A phenylalanine on a loop of ZapA, a bacterial cell division protein, marks one end of the site our minibinder covers. From there, the binder's second and third helices follow a target helix dotted with glycines and acidic side chains.

The target: MEIRYSNTETRMYYHKVVGKVFKILPISEDFPETVNHYIYDLIGELHGSLGMLSKKSDKVCLMSVINYLNHLIETDCSAGDLKSTVFECIRLVKILAGEDT

The starting binder: MEEELLQVLEDWKEAFAQILENAREMAKQGKSPYEIKKYVLYELYKVNGELFHAAAPKLETEEEHPFFIKVATAVDEIQEEQLEKELEKILSQ

A model of the two together, with the target as the first chain:
Amino acid sequence: MEIRYSNTETRMYYHKVVGKVFKILPISEDFPETVNHYIYDLIGELHGSLGMLSKKSDKVCLMSVINYLNHLIETDCSAGDLKSTVFECIRLVKILAGEDT
Amino acid sequence: MEEELLQVLEDWKEAFAQILENAREMAKQGKSPYEIKKYVLYELYKVNGELFHAAAPKLETEEEHPFFIKVATAVDEIQEEQLEKELEKILSQ
Repeated sequence: MEIRYSNTETRMYYHKVVGKVFKILPISEDFPETVNHYIYDLIGELHGSLGMLSKKSDKVCLMSVINYLNHLIETDCSAGDLKSTVFECIRLVKILAGEDT
Repeated sequence: MEEELLQVLEDWKEAFAQILENAREMAKQGKSPYEIKKYVLYELYKVNGELFHAAAPKLETEEEHPFFIKVATAVDEIQEEQLEKELEKILSQ
């Protein structure tokens, strides 16, 4: 039998991803030397999740999150820019989780 | 690809166990709780990133993507259940 994630399972997964994206903030404050590795970890996981999305608009949404996260690693962002970028990523992932219309 | 992804999970479990063993040794050496937590988180995130970035580009079929996410979820669940508890044991010697 072929195993596929349902729409419900996909939404549950991205709900967990919201929490992971949020954790960038306390990690950056408490263990700043580790935060880029944490983000790199998350980027790799999200790339692997891309094939779970069937709609092009959802794939574009996830690609936008990945691009924001790559920017955080590639640029020494201020604390303010980090925070605003993380909350924008959270907003986008919530769309994938089905939390907003 | 399923066998390769299961091997990724097994490799991760071995690395996690080794990281915790190194943390126990740091505690015996008198390293601070912050240094030990920083070491564990740094090495854990690094290992996770290396494994996922190596595996994700090799996913070719629709069946492989859900299985990859199940492996990543298993990693998360073990970390959520065990990391703080094991660190508390290490730091409370």

Every structure and binding outcome here is computed, and none is measured. Each candidate makes changes to the template, the best binder so far.

Is complex formation favoured by changing lysine 46 to serine and histidine 53 to phenylalanine? It is predicted to be strongly disfavoured. Ser46 hydrogen-bonds to ZapA's His37, which the lysine lay against. Phe53 keeps the histidine's packing but cannot make its hydrogen bonds to the target backbone at Tyr40 and Gly44, a plausible cost.

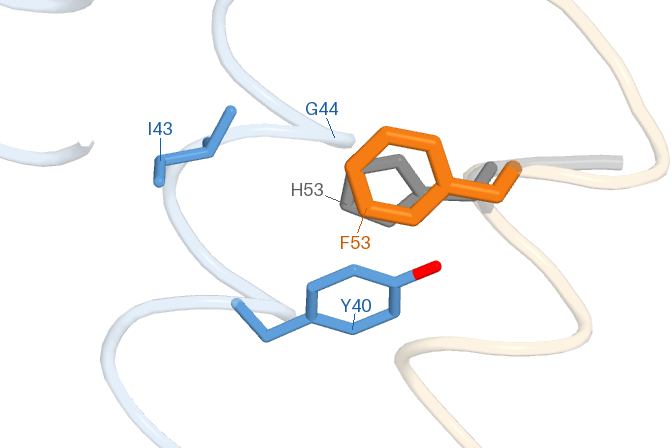
Histidine 53 to phenylalanine beside ZapA's Tyr40, Ile43 and Gly44, with the old side chain gray, the new orange and target residues blue. In every panel, a dashed line is a polar contact in that particular model; a bond that most other predictions lack is treated as absent in the text.

Do glycine 49 to methionine and aspartate 76 to leucine give better affinity than the template has? No, predicted affinity is far poorer, with no reliable placement. Methionine may crowd ZapA's Tyr40 and Asp41, which the glycine only grazes, and leucine cannot keep the salt bridge to target Lys20.

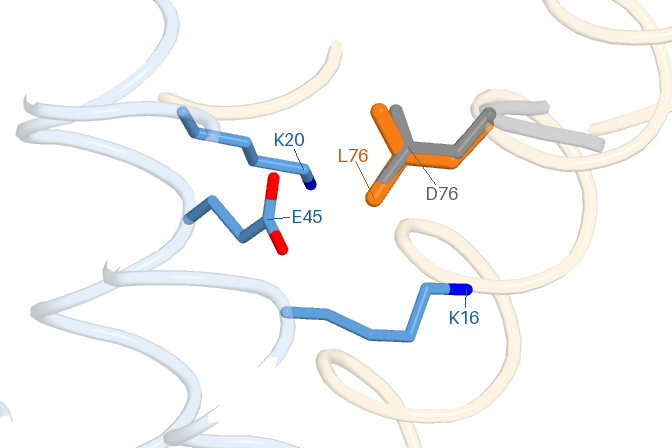
Aspartate 76 to leucine, overlaid on the template's pose, near ZapA's Lys16, Lys20 and Glu45.

What do tyrosine 42 to histidine, tyrosine 45 to asparagine, glutamate 63 to lysine and aspartate 76 to glutamate do to the interaction? They loosen it greatly in the prediction, leaving the docking uncertain. The template's tyrosines together cover ZapA's Glu33, Thr34, His37 and Tyr38, and smaller side chains probably cover less.

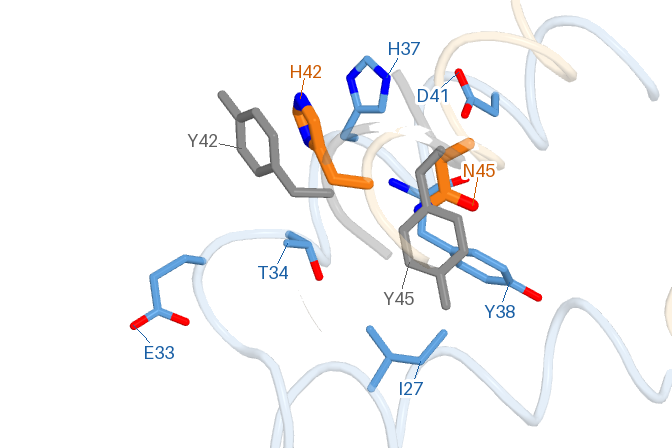
Tyrosine 45 to asparagine and tyrosine 42 to histidine near ZapA's Thr34, His37 and Tyr38.

Do tyrosine 34 to phenylalanine and leucine 41 to methionine strengthen binding? No, modelled binding gets much weaker. Both new residues still meet Phe31, ZapA's loop phenylalanine, but removing the hydroxyl removes a hydrogen bond to the backbone of target Asp30. That loss may matter, as may methionine's flexibility.

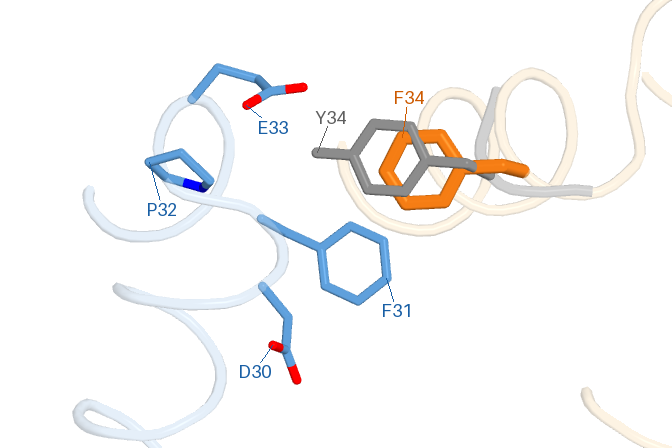
Tyrosine 34 to phenylalanine beside ZapA's Asp30 and Phe31.

How does binding shift, if at all, with lysine 37 to leucine, lysine 38 to valine, asparagine 48 to glycine and aspartate 76 to leucine? Predicted binding shifts sharply downward, and no dependable arrangement emerges. These replacements cannot supply the template's salt bridges to ZapA's Glu33 and Lys20, or its side-chain hydrogen bond to target Asp41.

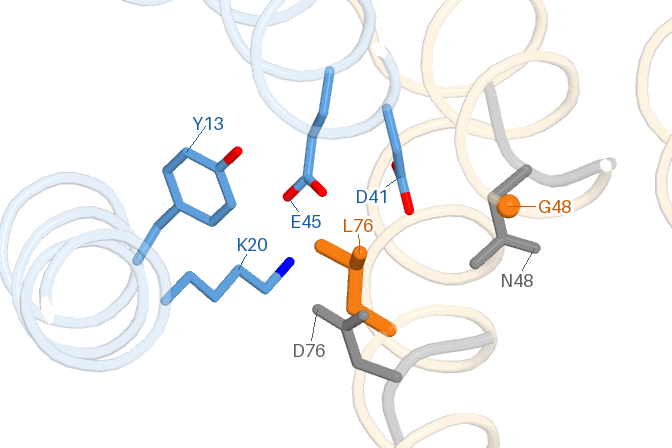
Aspartate 76 to leucine and asparagine 48 to glycine, overlaid on the template's pose, near ZapA's Lys20 and Asp41.

Do glycine 49 to aspartate, glutamate 62 to serine, phenylalanine 68 to tyrosine and isoleucine 69 to leucine favour the complex? They are predicted to disfavour it heavily, and its geometry is unresolved. Asp49 would bring like charge near ZapA's Asp41, while Tyr68 might fit poorly where phenylalanine lies against target Glu45 and Gly48.

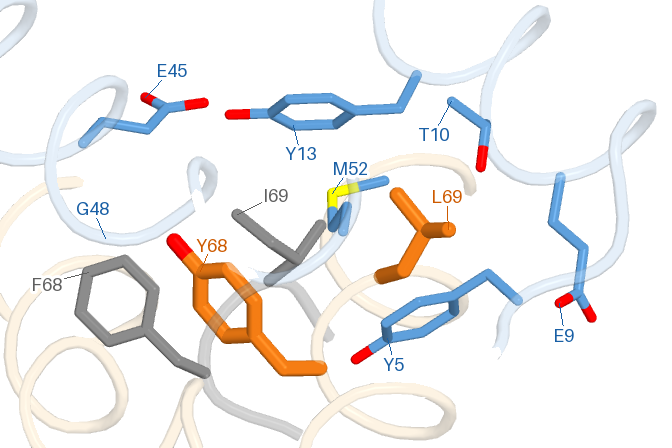
Isoleucine 69 to leucine and phenylalanine 68 to tyrosine near ZapA's Tyr13, Glu45, Gly48 and Met52.

Is affinity better with lysine 38 to arginine, histidine 53 to phenylalanine, lysine 70 to glutamate and glutamate 77 to asparagine? No, computed affinity is much poorer. No trustworthy structure results, but Phe53 again rules out the histidine's hydrogen bonds, making it a recurring suspect.

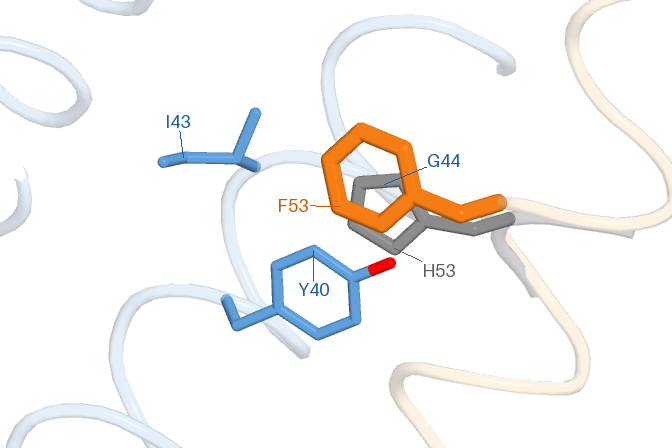
Histidine 53 to phenylalanine against ZapA's Tyr40, Ile43 and Gly44.

What happens to the interaction with glycine 49 to arginine, histidine 65 to serine, isoleucine 69 to methionine and lysine 70 to valine? It is expected to loosen severely, with the binder's position unclear. Arginine may be too bulky for the glycine's place, and the template's fit of His65 against ZapA's Gly51, and of Ile69 against target Tyr13, Ser49 and Met52, may suffer too.

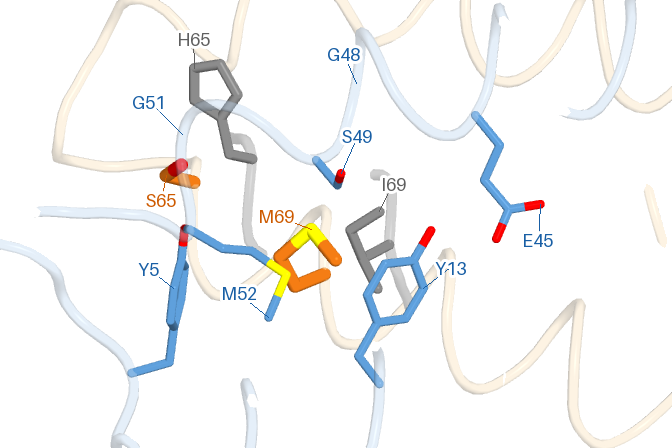
Isoleucine 69 to methionine and histidine 65 to serine near ZapA's Tyr13, Gly51 and Met52.

Is binding strengthened by glutamate 63 to asparagine and phenylalanine 68 to arginine? No, predicted binding is far weaker, without a convincing docked structure. Glu63 only brushes ZapA's Ile3, so suspicion falls on losing Phe68, whose flat ring suits the surface left open by target Gly48.

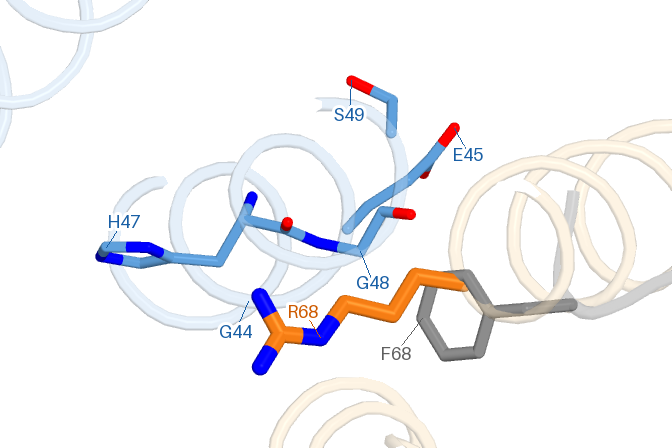
Phenylalanine 68 to arginine, overlaid on the template's pose, near ZapA's Glu45 and Gly48.

Which way, if any, does binding shift with tyrosine 34 to arginine and tyrosine 42 to aspartate? It shifts steeply downward in the model. Arg34 preserves the tyrosine's contacts with ZapA's Asp30 and Phe31, but Asp42 scarcely reaches target Thr34 and His37. Lost packing and a lost hydrogen bond there may be responsible.

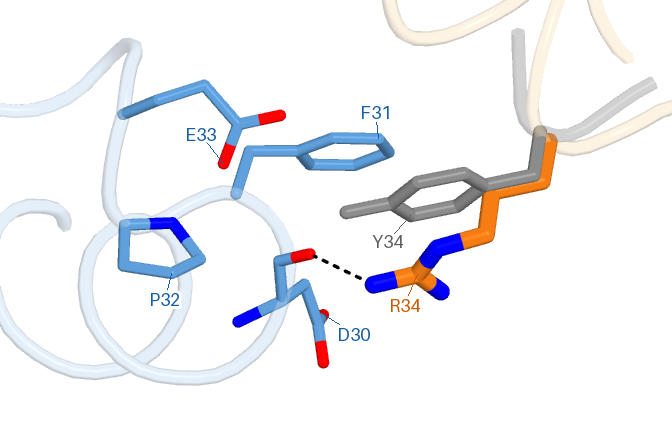
Tyrosine 34 to arginine beside ZapA's Asp30 and Phe31.

Is the complex favoured or disfavoured by tyrosine 34 to phenylalanine and tyrosine 42 to arginine? Strongly disfavoured, the prediction says. Arg42 retains only the packing against ZapA's His37, and Phe34 again lacks the bond to target Asp30. The repetition suggests that the Tyr34 hydroxyl matters, without isolating it.

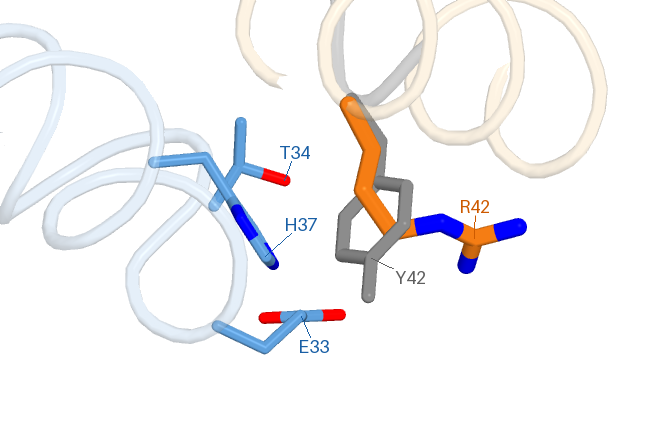
Tyrosine 42 to arginine near ZapA's Glu33, Thr34 and His37.

Does affinity improve with tyrosine 34 to leucine, tyrosine 42 to serine, glutamate 62 to lysine and glutamate 77 to aspartate? No, expected affinity is far poorer. Leu34 hardly reaches ZapA's Phe31, and Ser42 rests only against target Thr34. Glancing contacts from Lys62 and Asp77 apparently cannot make up for the missing tyrosines.

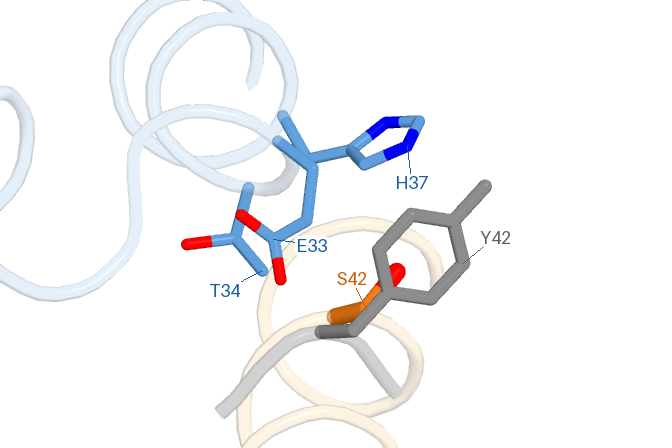
Tyrosine 42 to serine near ZapA's Glu33, Thr34 and His37.

What do asparagine 48 to serine and isoleucine 69 to valine do to the interaction? They tighten the predicted interaction, and this candidate replaces the starting binder as the template. Ser48 still hydrogen-bonds to ZapA's Asp41, and Val69 still sits against target Tyr13, Ser49 and Met52. That same Asp41 gains a hydrogen bond from the binder's Gly49 backbone and packing from its Phe52. Smaller side chains may let the helices settle closer, though neither change earns the credit alone.

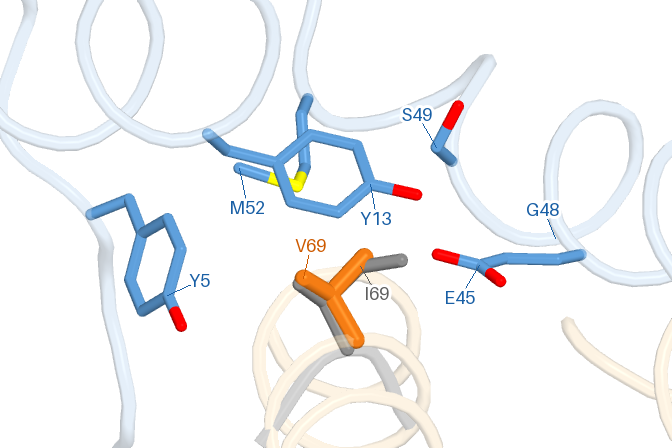
Isoleucine 69 to valine among ZapA's Tyr13, Ser49 and Met52.

Do lysine 38 to glutamate, tyrosine 42 to lysine, phenylalanine 52 to tyrosine and glutamate 62 to lysine strengthen binding? Yes, modelled binding strengthens, and all four are carried forward. Lys42 lies against ZapA's Thr34 and His37 without the tyrosine's hydrogen bond, Tyr52 keeps the packing on target Asp41, Gly44 and Glu45, and Lys62 makes only faint contacts. Glu38 still meets target Phe31 but sits near the like charge of Glu33. These contacts do not explain the gain.

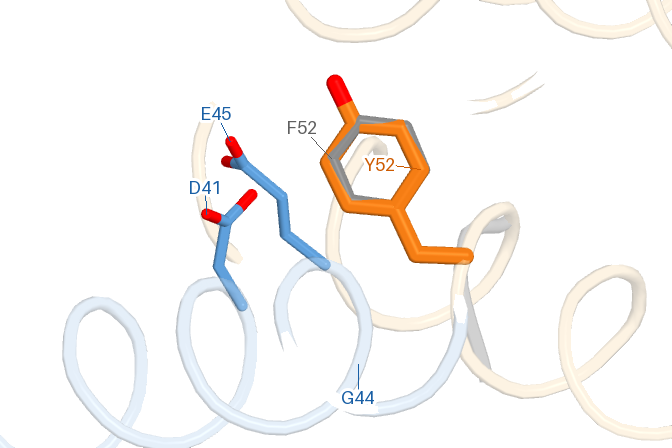
Phenylalanine 52 to tyrosine against ZapA's Asp41, Gly44 and Glu45.

Does binding shift with alanine 54 to glycine and glutamine 79 to leucine? It is predicted to shift far downward. Neither position steadily touches ZapA before or after, yet the binder moves, parting Tyr45 from target Asp41 and His65 from target Gly51. The effect seems indirect.

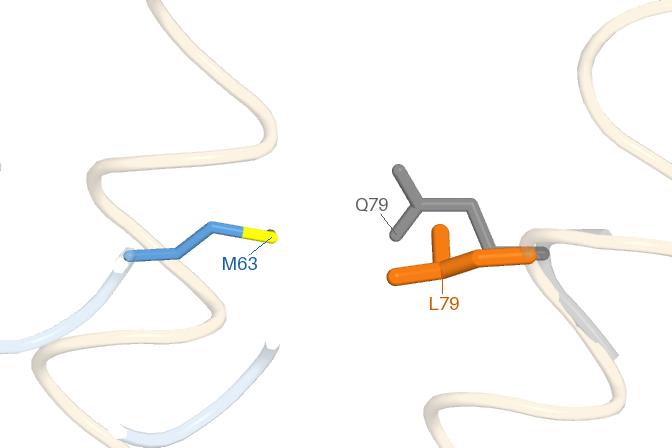
Glutamine 79 to leucine, with the old binder overlaid on the new pose and ZapA's Met63 drawn.

Is complex formation favoured or disfavoured by lysine 42 to arginine and glutamate 63 to aspartate? Neither; the prediction is about the same, so the template stays. Arginine, also long and positive, meets ZapA's Thr34 and His37 as lysine does, and position 63 has no steady contact. A new hydrogen bond from Glu38 to target Thr34 brings no evident net benefit.

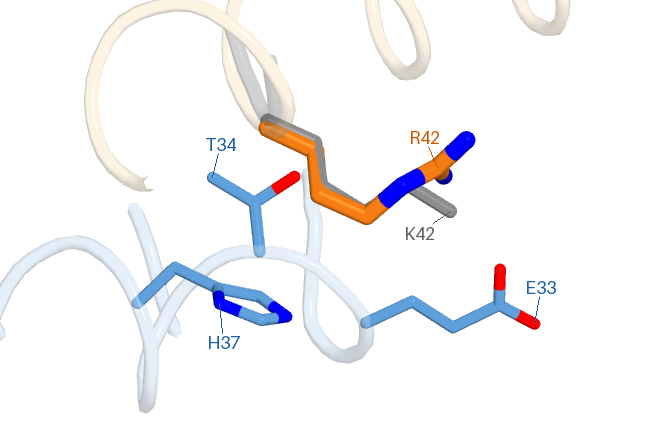
Lysine 42 to arginine near ZapA's Glu33, Thr34 and His37.

Do tyrosine 34 to glutamate, glycine 49 to phenylalanine, proline 57 to alanine and valine 69 to leucine give better affinity? No, computed affinity is much poorer, and the binder finds no clear seat. Removing the ring beside ZapA's Phe31 could hurt, as could adding bulk at binder positions 49 and 69.

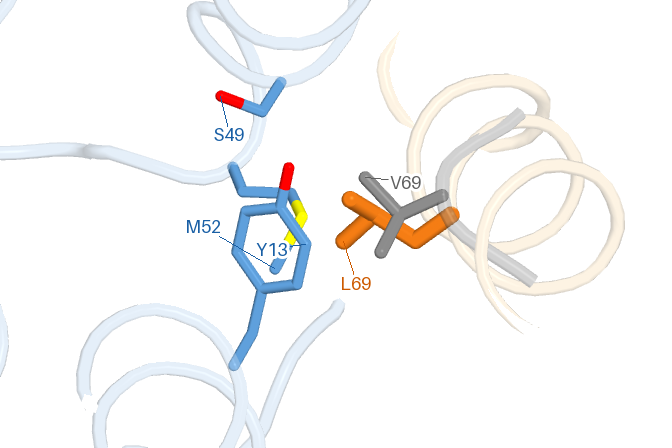
Valine 69 to leucine, overlaid on the template's pose, among ZapA's Tyr13, Ser49 and Met52.

What becomes of the interaction with alanine 54 to glycine and proline 66 to isoleucine? It tightens in the prediction, and both changes are kept. Ile66 retains proline's contacts with ZapA's Tyr5 and Met52 and adds Arg4. Nearby, Lys62 now lies against target Met52 and hydrogen-bonds to Ser54, while Val69 reaches target Tyr5. Gly54 has no steady contact, so the larger hydrophobic side chain at 66 is the likelier contributor, though it is untested alone.

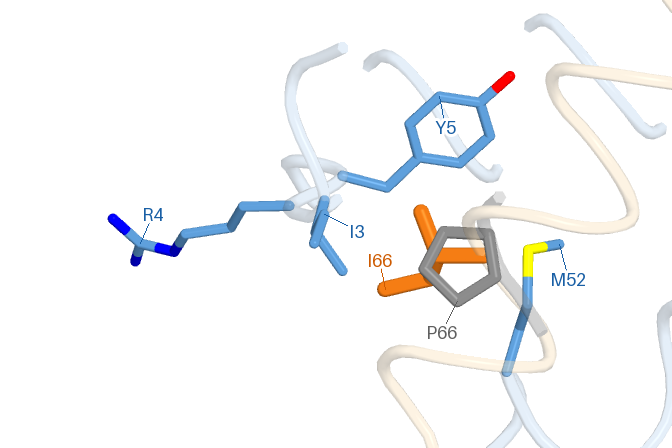
Proline 66 to isoleucine near ZapA's Arg4, Tyr5 and Met52.

This candidate is the best overall, predicted to bind far better than the start, with a confidently modelled interface.

Its sequence: MEEELLQVLEDWKEAFAQILENAREMAKQGKSPYEIKEYVLKELYKVSGELYHGAAPKLETKEEHIFFVKVATAVDEIQEEQLEKELEKILSQ

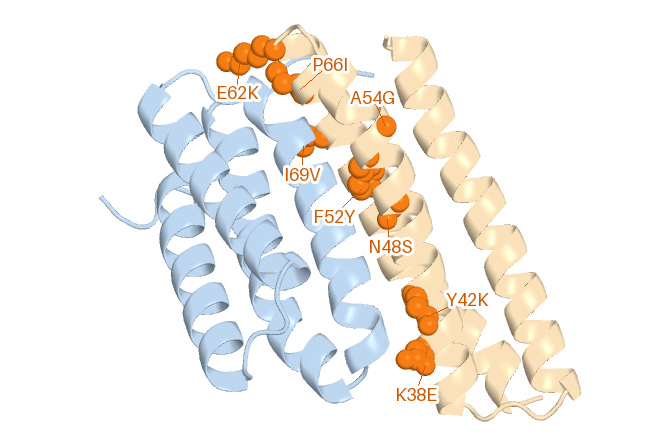
The whole final complex, with ZapA pale blue, the binder pale orange and side chains that differ from the start as orange spheres.

So what does ZapA want from a binder? Because the changes come in groups, each preference is an inference. At the target's loop, the predictions favour Tyr34, bonding to the backbone of ZapA's Asp30 and joining Leu41 against target Phe31. Over target Thr34 and His37, they favour Tyr45 and a long side chain at 42, with lysine and arginine comparable. Around target Asp41, they favour small residues, Ser48 and Gly49.

Further along, the favoured binder lays the rings of Tyr52, His53 and Phe68 over ZapA's Gly44 and Gly48, with the histidine bonding to the backbone. It sets branched hydrophobic Ile66 and compact Val69 against target Tyr5 and Met52, offers Lys62 to target Ser54, and pairs Asp76 with target Lys16 and Lys20. The predictions argue against phenylalanine at binder positions 34 or 53, short side chains at 42, anything larger than glycine at 49, arginine at 68, leucine or methionine at 69, and leucine at 76.